Designing a nanobody against a Lysobacter pythonis DUF2894 protein

The target is a DUF2894 domain-containing protein from Lysobacter pythonis: MAVDPPGPTSQLLAALRGEMVRKVERTGNPRKAGKARTVALGHDRQALRNELTEIARQADLADEGSQRMARRRMVRAMLLWEFGPELREHAEWRPMLEAITQALEGSPLHLAAFSLLIDKLRKQD

The starting binder is a nanobody (VHH): QVQLVESGGGVVQAGGSLRLSCAASGSTSSILEMAWYRQAPGNVRRLVAAISYTGRYTNYEDSVRGRFTISRDNAENTVSLQMNSLKPEDTAIYYCNVKLFDASSGTLRESWGQGTQVTVSS

Here is the predicted structure of the unmutated complex.
């Protein structure tokens, strides 16, 4: 009995939420963890995908600086989608965005997930 | 660190009302979202309602929309859940939840309350 892996966007959202999601998944269904975050803010998942696609298309795959900027922009998009656009008004917004981006980049698994997502989004014409 | 204390649970007849309250203490300036979850026996814990840290955005599970109202007390980091038109299906342990940024470790974290029982009798 095989279970299909989640898509790249779902993988990165789970990675972003890793510490919060792990507590819920220990006691329950991964569907609950994903539904909980989506239902909490009620924002359009398609809009998030569209924004991530735009970011991926603008990335220069030969330029490390451009790829780092793309990852930061993707984290920004996911945080604002998850917690609402007013998160930018939080006093710790800039340090938060930087710290979370660096934590994800410091994990080979999550860094590979970014690369996979960018590749997949660029191939969707 | 943030600690959460729920109150207001109890036994109520169908059609009745109940108000849950959750007081947050500690490093509350780092809170990004406050929420209520519930867990019925034999089931997974599910989101009921959430409110953004500014209080401007709320969201609800479909089964409670129009009956439950989440609100935030601007005097303290207290989140409340007003539950009206209660049904036996609402019987569950209700948990307060916050999502927060921990600046000292640079990570996102959750904190959970101990849970408060709500029982709706026919």

Residues are numbered sequentially along each chain, without an antibody numbering scheme. All structures and binding effects described here come from computation rather than measurement.

The starting design meets the target with all three CDR loops. In CDR1, Leu32 sits among target Phe83, Leu87, His90 and Met96. In CDR2, Tyr53, Thr54, Arg56 and Tyr57 gather around target Glu86. In CDR3, Lys99 and Leu108 rest against target Met20 and Phe83, while Phe101 covers target Met96, Ala99 and Ile100. Each trial mutates the current lead, the best binder so far, which at first is this design.

Trial 1. Tyr53Val + Thr58Ile + Lys99Arg is predicted to be harmless but no better, so the starting design stays. Val53 gives up tyrosine's hydrogen bonds to the backbone of target Glu86 and His90, and the pose shifts. Arg99 still touches target Phe83 and adds a salt bridge to Glu82, though it lies near the target's positive Arg17 and Arg37. Position 58 has no steady contact either way. Gains and losses may cancel.

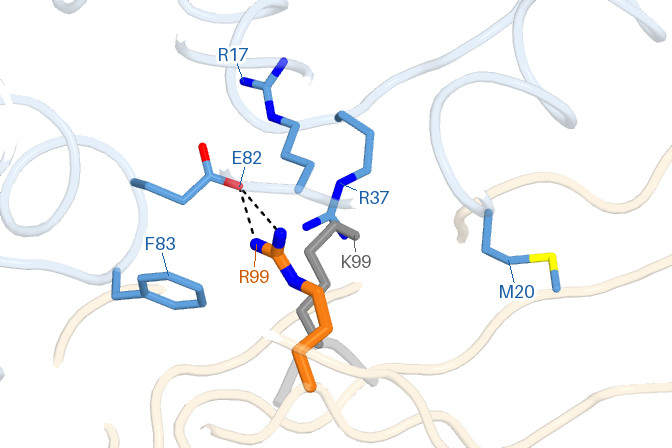
Lys99Arg, with the old side chain gray, the new one orange, and target Arg17, Met20, Arg37, Glu82 and Phe83 blue. In every panel, a dashed line is a polar contact in that particular model; the description keeps to bonds found in a majority of the models.

Trial 2. Leu32Gly + Tyr57His + Leu108Ser is strongly disfavored by the calculation. Both leucines lie against target Phe83 in the current lead, and Tyr57 touches target Glu86. The variant cannot be placed reliably on the target. Glycine and serine offer little nonpolar surface, so lost hydrophobic contact is a plausible cause, though no single mutation is isolated.

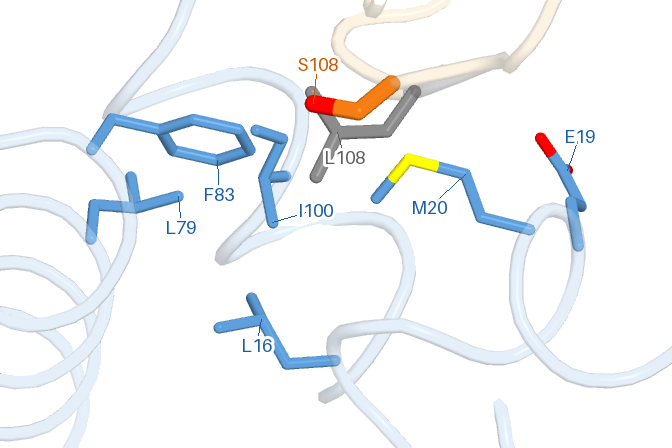
Leu108Ser laid onto the earlier pose, near target Met20, Leu79, Phe83 and Ile100.

Trial 3. With Lys99Val + Leu108Gln, predicted affinity decreases sharply, and no dependable binding arrangement emerges. Both original CDR3 residues touch target Met20 and Phe83. Valine lacks lysine's reach and charge, while glutamine brings a polar amide to a greasy surface. Either could undermine this part of the interface.

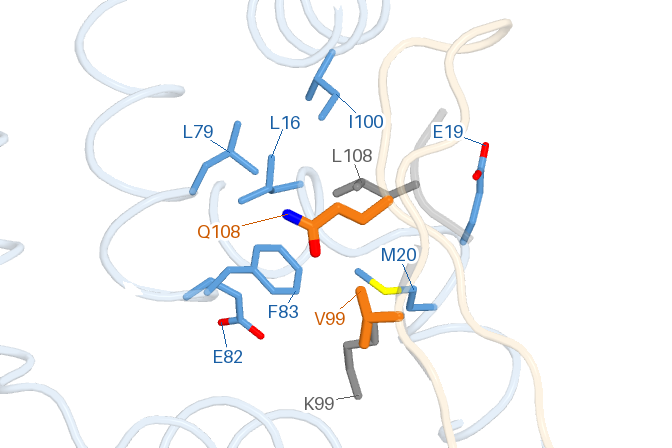
Lys99Val and Leu108Gln laid onto the earlier pose, near target Met20, Phe83 and Ile100.

Trial 4. Leu32Ile + Leu100Tyr + Gly106Lys is predicted to be helpful and becomes the current lead. Ile32 keeps the hydrophobic contacts with target Phe83, Leu87 and Met96. Lys106 leans on target Ala99, which glycine only grazed, while binder position 100 still has no steady contact. Binder Ile31 gains a backbone hydrogen bond to target His90, and Phe101 trades target Ile100 for Glu92 and Pro95. The benefit may come partly from these neighbors settling differently.

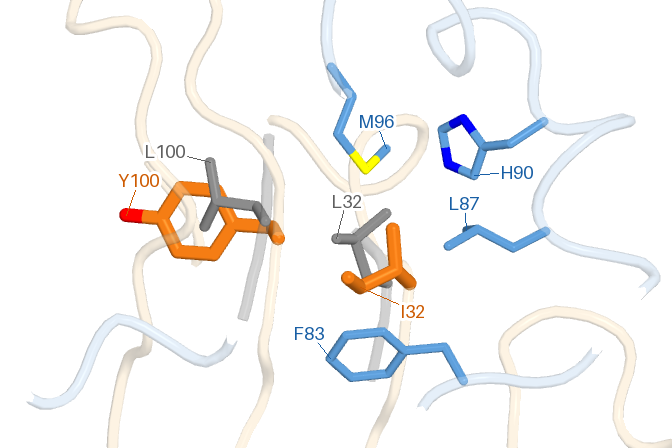
Leu32Ile and Leu100Tyr, with target Phe83, Leu87, His90 and Met96.

Trial 5. Ser29Pro + Tyr53Thr + Tyr57Val is much less likely to bind, by the model. In the current lead, Ser29 and Tyr53 both hydrogen-bond to target His90, and Tyr57 to target His43. Proline restricts the backbone and the other mutations remove large rings, which might loosen CDR1 and CDR2 together. The variant's placement is too uncertain to check this.

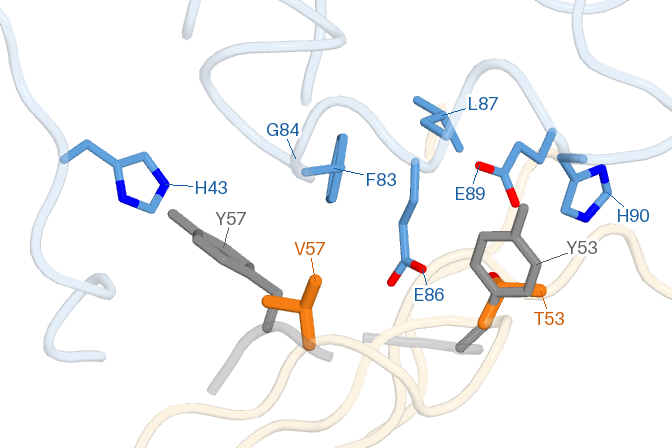
Tyr53Thr and Tyr57Val, with target His43, Phe83, Glu86 and His90.

Trial 6. The calculation heavily disfavors Ile32Tyr + Lys99Asp and finds no convincing pose. Tyrosine may be too bulky for the space that Ile32 fills among target Phe83, Leu87 and Met96. Lys99 lies near target Arg17, so reversing its charge looks attractive, but aspartate also lacks the long carbon chain available to rest on target Phe83.

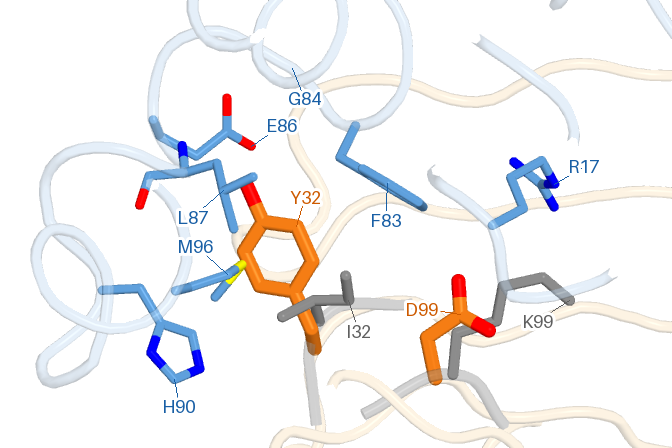
Ile32Tyr and Lys99Asp laid onto the earlier pose, near target Arg17, Phe83, Leu87 and Met96.

Trial 7. Ile31Val + Tyr53Thr + Tyr57Lys is predicted to be very harmful. Ile31 and Tyr53 hydrogen-bond to target His90 in the current lead, while Tyr57 lies against target His43, Phe83 and Gly84. The new contacts cannot be assigned with confidence. As in trial 5, both CDR2 rings disappear together, which suggests a shared cause.

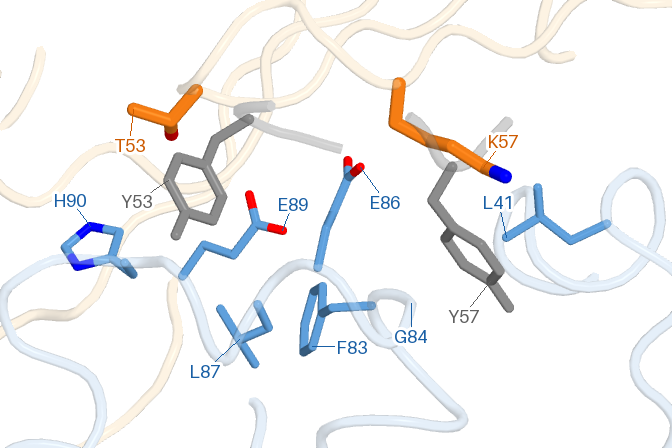
Tyr53Thr and Tyr57Lys, with target Leu41, Phe83, Glu86 and His90.

Trial 8. Ile32Leu + Tyr57Asn + Lys106Ala leaves predicted affinity about unchanged, and the current lead stays. Leu32 still meets target Phe83 and Met96, and Ala106 still reaches target Ala99. Asn57 loses the hydrogen bond to target His43 and touches Leu41 instead. Neither a ring at binder position 57 nor a charge at 106 appears essential in this setting.

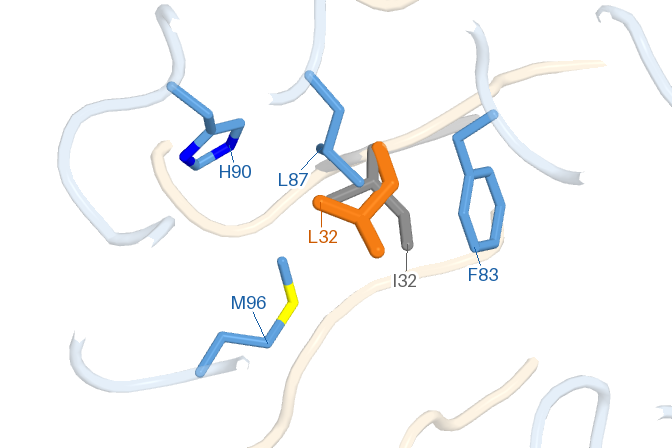
Ile32Leu among target Phe83, Leu87, His90 and Met96.

Trial 9. Predicted affinity decreases with Ser30Leu + Ile31Ser + Tyr57Arg. Position 30 exchanges a hydrogen bond to target Glu92 for contact with His90, and Arg57 moves to target Pro85 and Glu86. The pose shifts, and binder residues 29, 31 and 53 all lose their hydrogen bonds to target His90. Disruption of that network may explain the decline.

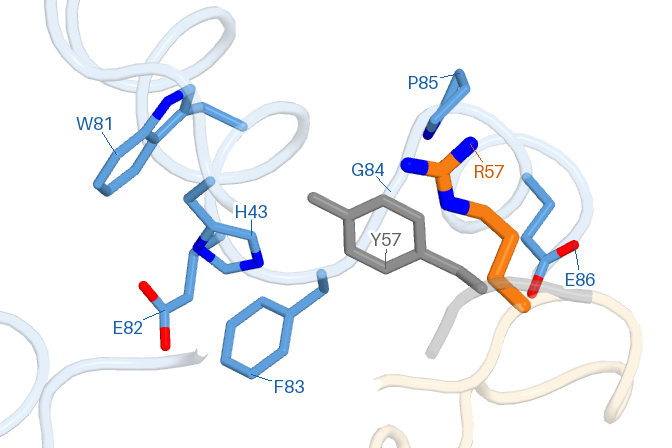
Tyr57Arg, with target His43, Phe83, Pro85 and Glu86.

Trial 10. Glu33Ala + Tyr57Phe is favored by the calculation and is carried forward as the current lead. Ala33 keeps contact with target Phe83, giving up a salt bridge to target Arg17 but removing a negative charge near target Glu82. Phe57, lacking the hydroxyl, leaves target His43 for Leu41, Pro85 and Glu86. Binder Leu47 and Ala50 now reach target Val39, and binder Tyr37 hydrogen-bonds to the backbone of target Arg37. A small, neutral residue at 33 may let this target loop approach.

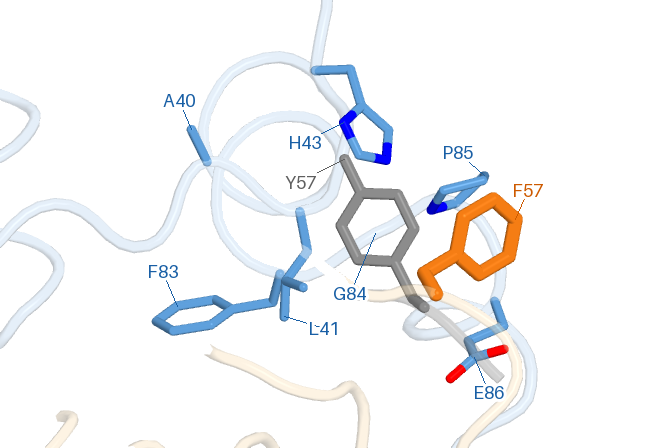
Tyr57Phe, with target Leu41, His43, Pro85 and Glu86.

Trial 11. Phe57Asn + Lys99Glu + Phe101Leu makes binding far less likely, by the model. The nanobody adopts a different pose: Glu99 abandons target Val39 and Phe83 for Gly7, Pro8 and Thr9, and Asn57 moves to target Glu82. Leu101 keeps most of phenylalanine's partners but loses target Ala99. New hydrogen bonds to target Thr9 apparently do not repay what is lost.

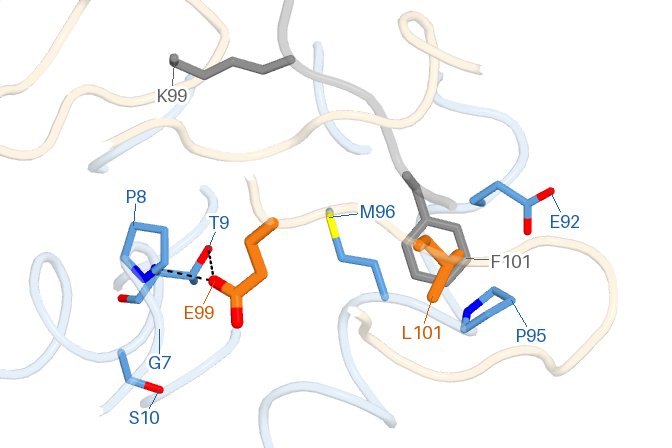
Lys99Glu and Phe101Leu, with target Pro8, Thr9, Glu92, Pro95 and Met96.

Trial 12. Ala35Leu + Arg56Phe + Lys106Tyr brings a large decrease in predicted affinity, with no trustworthy pose. Phenylalanine cannot replace the salt bridge from Arg56 to target Glu86. The other mutations add bulk where Ala35 skims target Val39 and Lys106 meets target Ala99, so crowding may also contribute.

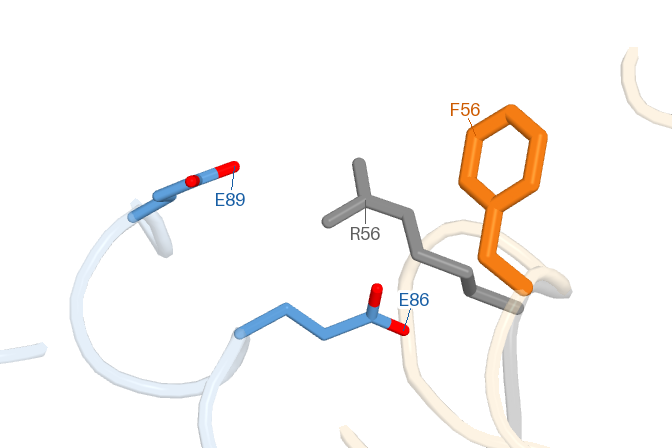
Arg56Phe, with target Glu86 and Glu89.

Trial 13. Ser30His + Ser52Asp + Phe57Leu is predicted to be severely harmful, and its position on the target is unresolved. Ser52 hydrogen-bonds to target Glu86 in the current lead, so aspartate there would probably be repelled. Leu57 also removes the ring lying on target Leu41, Pro85 and Glu86, whereas Ser30 has little contact to lose.

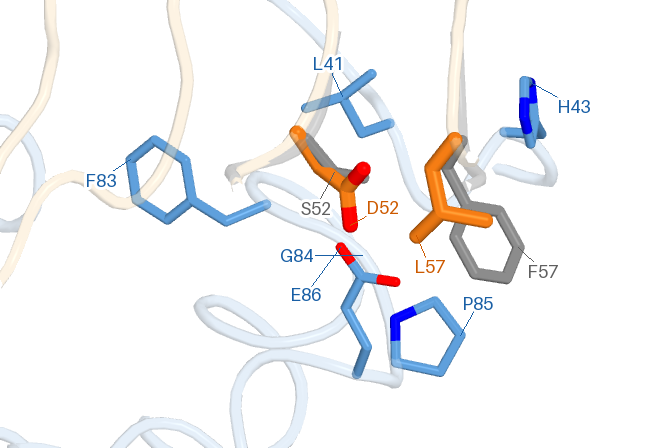
Ser52Asp and Phe57Leu laid onto the earlier pose, near target Leu41, Pro85 and Glu86.

Trial 14. For Ile32Asn + Tyr53Pro, predicted affinity decreases steeply. Ile32 had nestled among target Phe83, Leu87, His90 and Met96, with Tyr53 against target Glu86 and His90. In the shifted pose, both replacements merely brush target Phe83. Asparagine is probably too polar for this patch, and proline may distort CDR2.

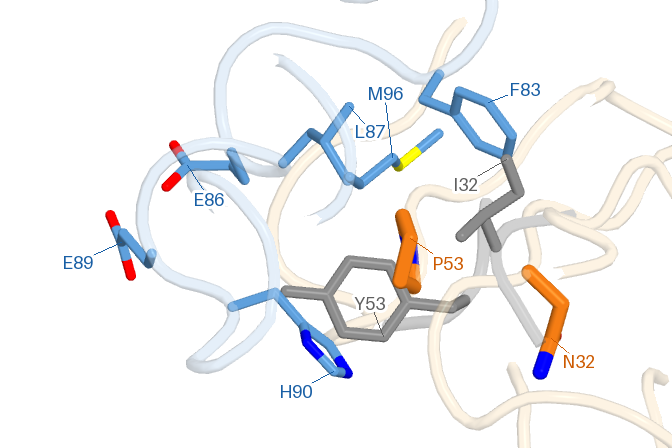
Ile32Asn and Tyr53Pro, with target Phe83, Glu86, Leu87, His90 and Met96.

Trial 15. The calculation disfavors Ala33Phe + Ile51Phe + Phe57His. Phe33 adds contacts with target Ala40 and Leu41, His57 hydrogen-bonds to target Glu86, and position 51 remains peripheral. However, the pose shifts, and binder Tyr37 and Tyr53 lose their hydrogen bonds to the target backbone. The larger residue at 33 may gain its contacts at the expense of others.

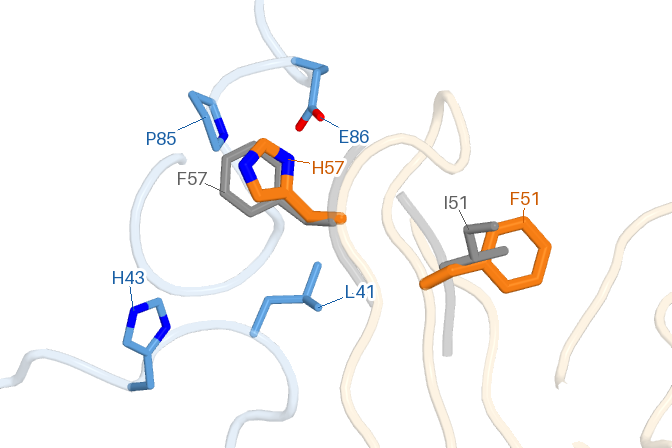
Ile51Phe and Phe57His, with target Leu41, His43, Pro85 and Glu86.

Trial 16. With Tyr53Phe + Thr54Gly + Phe57Tyr, predicted affinity increases, and this variant becomes the current lead. Phe53 loses the hydrogen bond to target His90 but spreads across Glu86, Leu87, Glu89 and His90. Gly54 retains only the backbone hydrogen bond to target Glu86, while Tyr57 stays on target Pro85 and Glu86 but leaves Leu41. Glycine's flexibility may help the neighboring ring settle, although the effects cannot be separated.

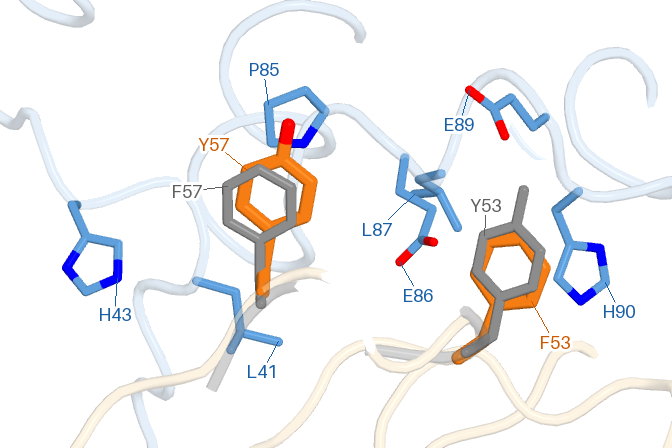
Tyr53Phe and Phe57Tyr, with target Pro85, Glu86, Leu87, Glu89 and His90.

Trial 17. Gly54Ser + Arg56Asn + Tyr57Val is less likely to bind, by the model. Ser54 and Asn56 both hydrogen-bond to target Glu86, but arginine's salt bridges to Glu86 and Glu89 are gone. Val57 loses target Pro85 and Glu86, and binder Ser52 loses its hydrogen bond. Neutral polar groups seem a poor substitute for positive charge beside this acidic pair.

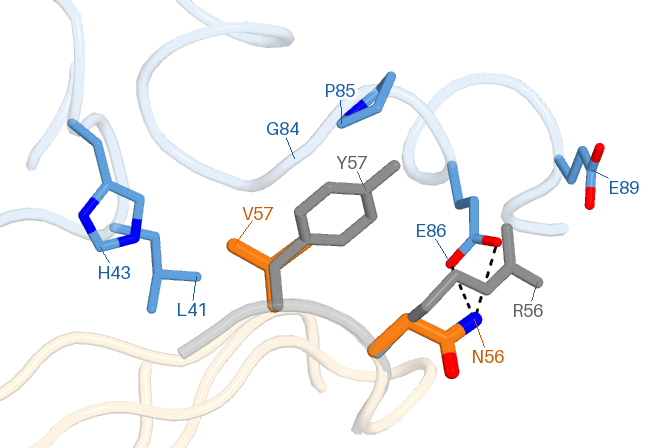
Arg56Asn and Tyr57Val, with target Pro85, Glu86 and Glu89.

Trial 18. Ala50Met + Phe53Gln + Lys99Tyr is predicted to be highly harmful. Met50 contacts target Phe83 in place of Val39 and Leu41, Gln53 only grazes target Glu86, and Tyr99 remains on target Phe83. The pose shifts, breaking framework contacts with target Arg37 and Val39. Added bulk around target Phe83 and the lost ring at binder position 53 could both be responsible.

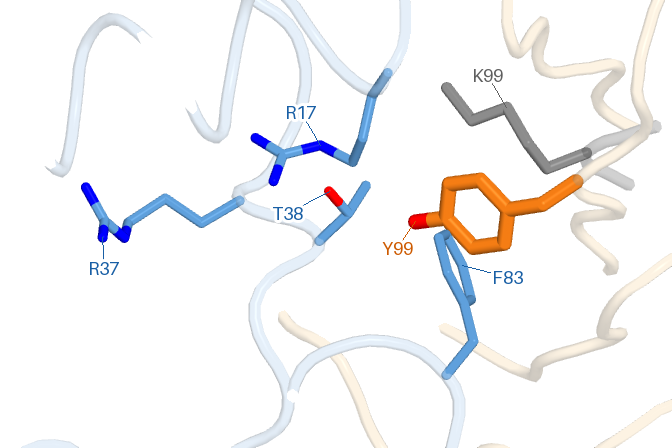
Lys99Tyr, with target Arg17, Arg37, Thr38 and Phe83.

The best design overall is the one from trial 16: QVQLVESGGGVVQAGGSLRLSCAASGSTSSIIAMAWYRQAPGNVRRLVAAISFGGRYTNYEDSVRGRFTISRDNAENTVSLQMNSLKPEDTAIYYCNVKYFDASSKTLRESWGQGTQVTVSS

It carries Leu32Ile + Glu33Ala + Tyr53Phe + Thr54Gly + Leu100Tyr + Gly106Lys, with position 57 back at tyrosine. The calculation strongly favors it over the start and places its interface with confidence.

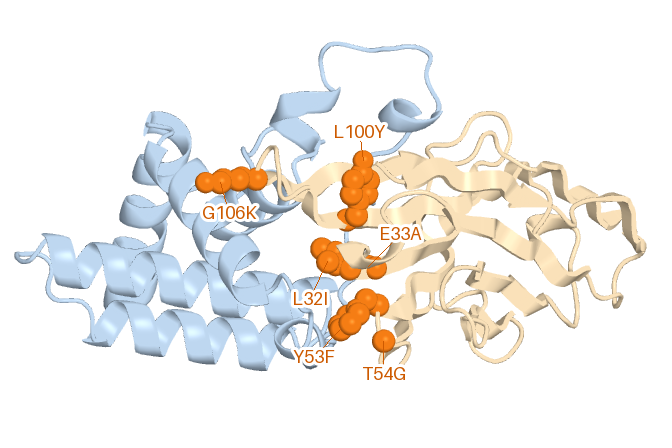
The final complex, with the target pale blue, the binder pale orange and side chains that differ from the start as orange spheres.

The predictions favor a binder that covers the hydrophobic surface around target Phe83, Leu87 and Met96. Because mutations came in groups, the preferences at each position are inferences. That surface suits leucine or isoleucine at binder position 32, supported by Phe101 and Leu108. Position 99 appears to need a long, positive side chain, either lysine or arginine. Small residues at 33 and 50 go with good contact between the binder framework and the target loop from Arg37 to Leu41.

Around target Glu86 and Glu89, the predictions favor a positive Arg56, with hydrogen bonds from Ser52 and the backbone at 54. Aromatic rings at binder positions 53 and 57 feature in every lead, although valine at 53 and asparagine at 57 are each tolerated in one combination. The CDR1 backbone is best left hydrogen-bonded to target His90.

The changes to avoid, by the model, are glycine, polar or bulky residues at binder position 32, polar residues at 108, acids at 52 or 99, loss of the charge at 56, and removal of both CDR2 rings at once. Extra bulk at 33 or 50 is also disfavored in the combinations tried, even when it creates new contacts.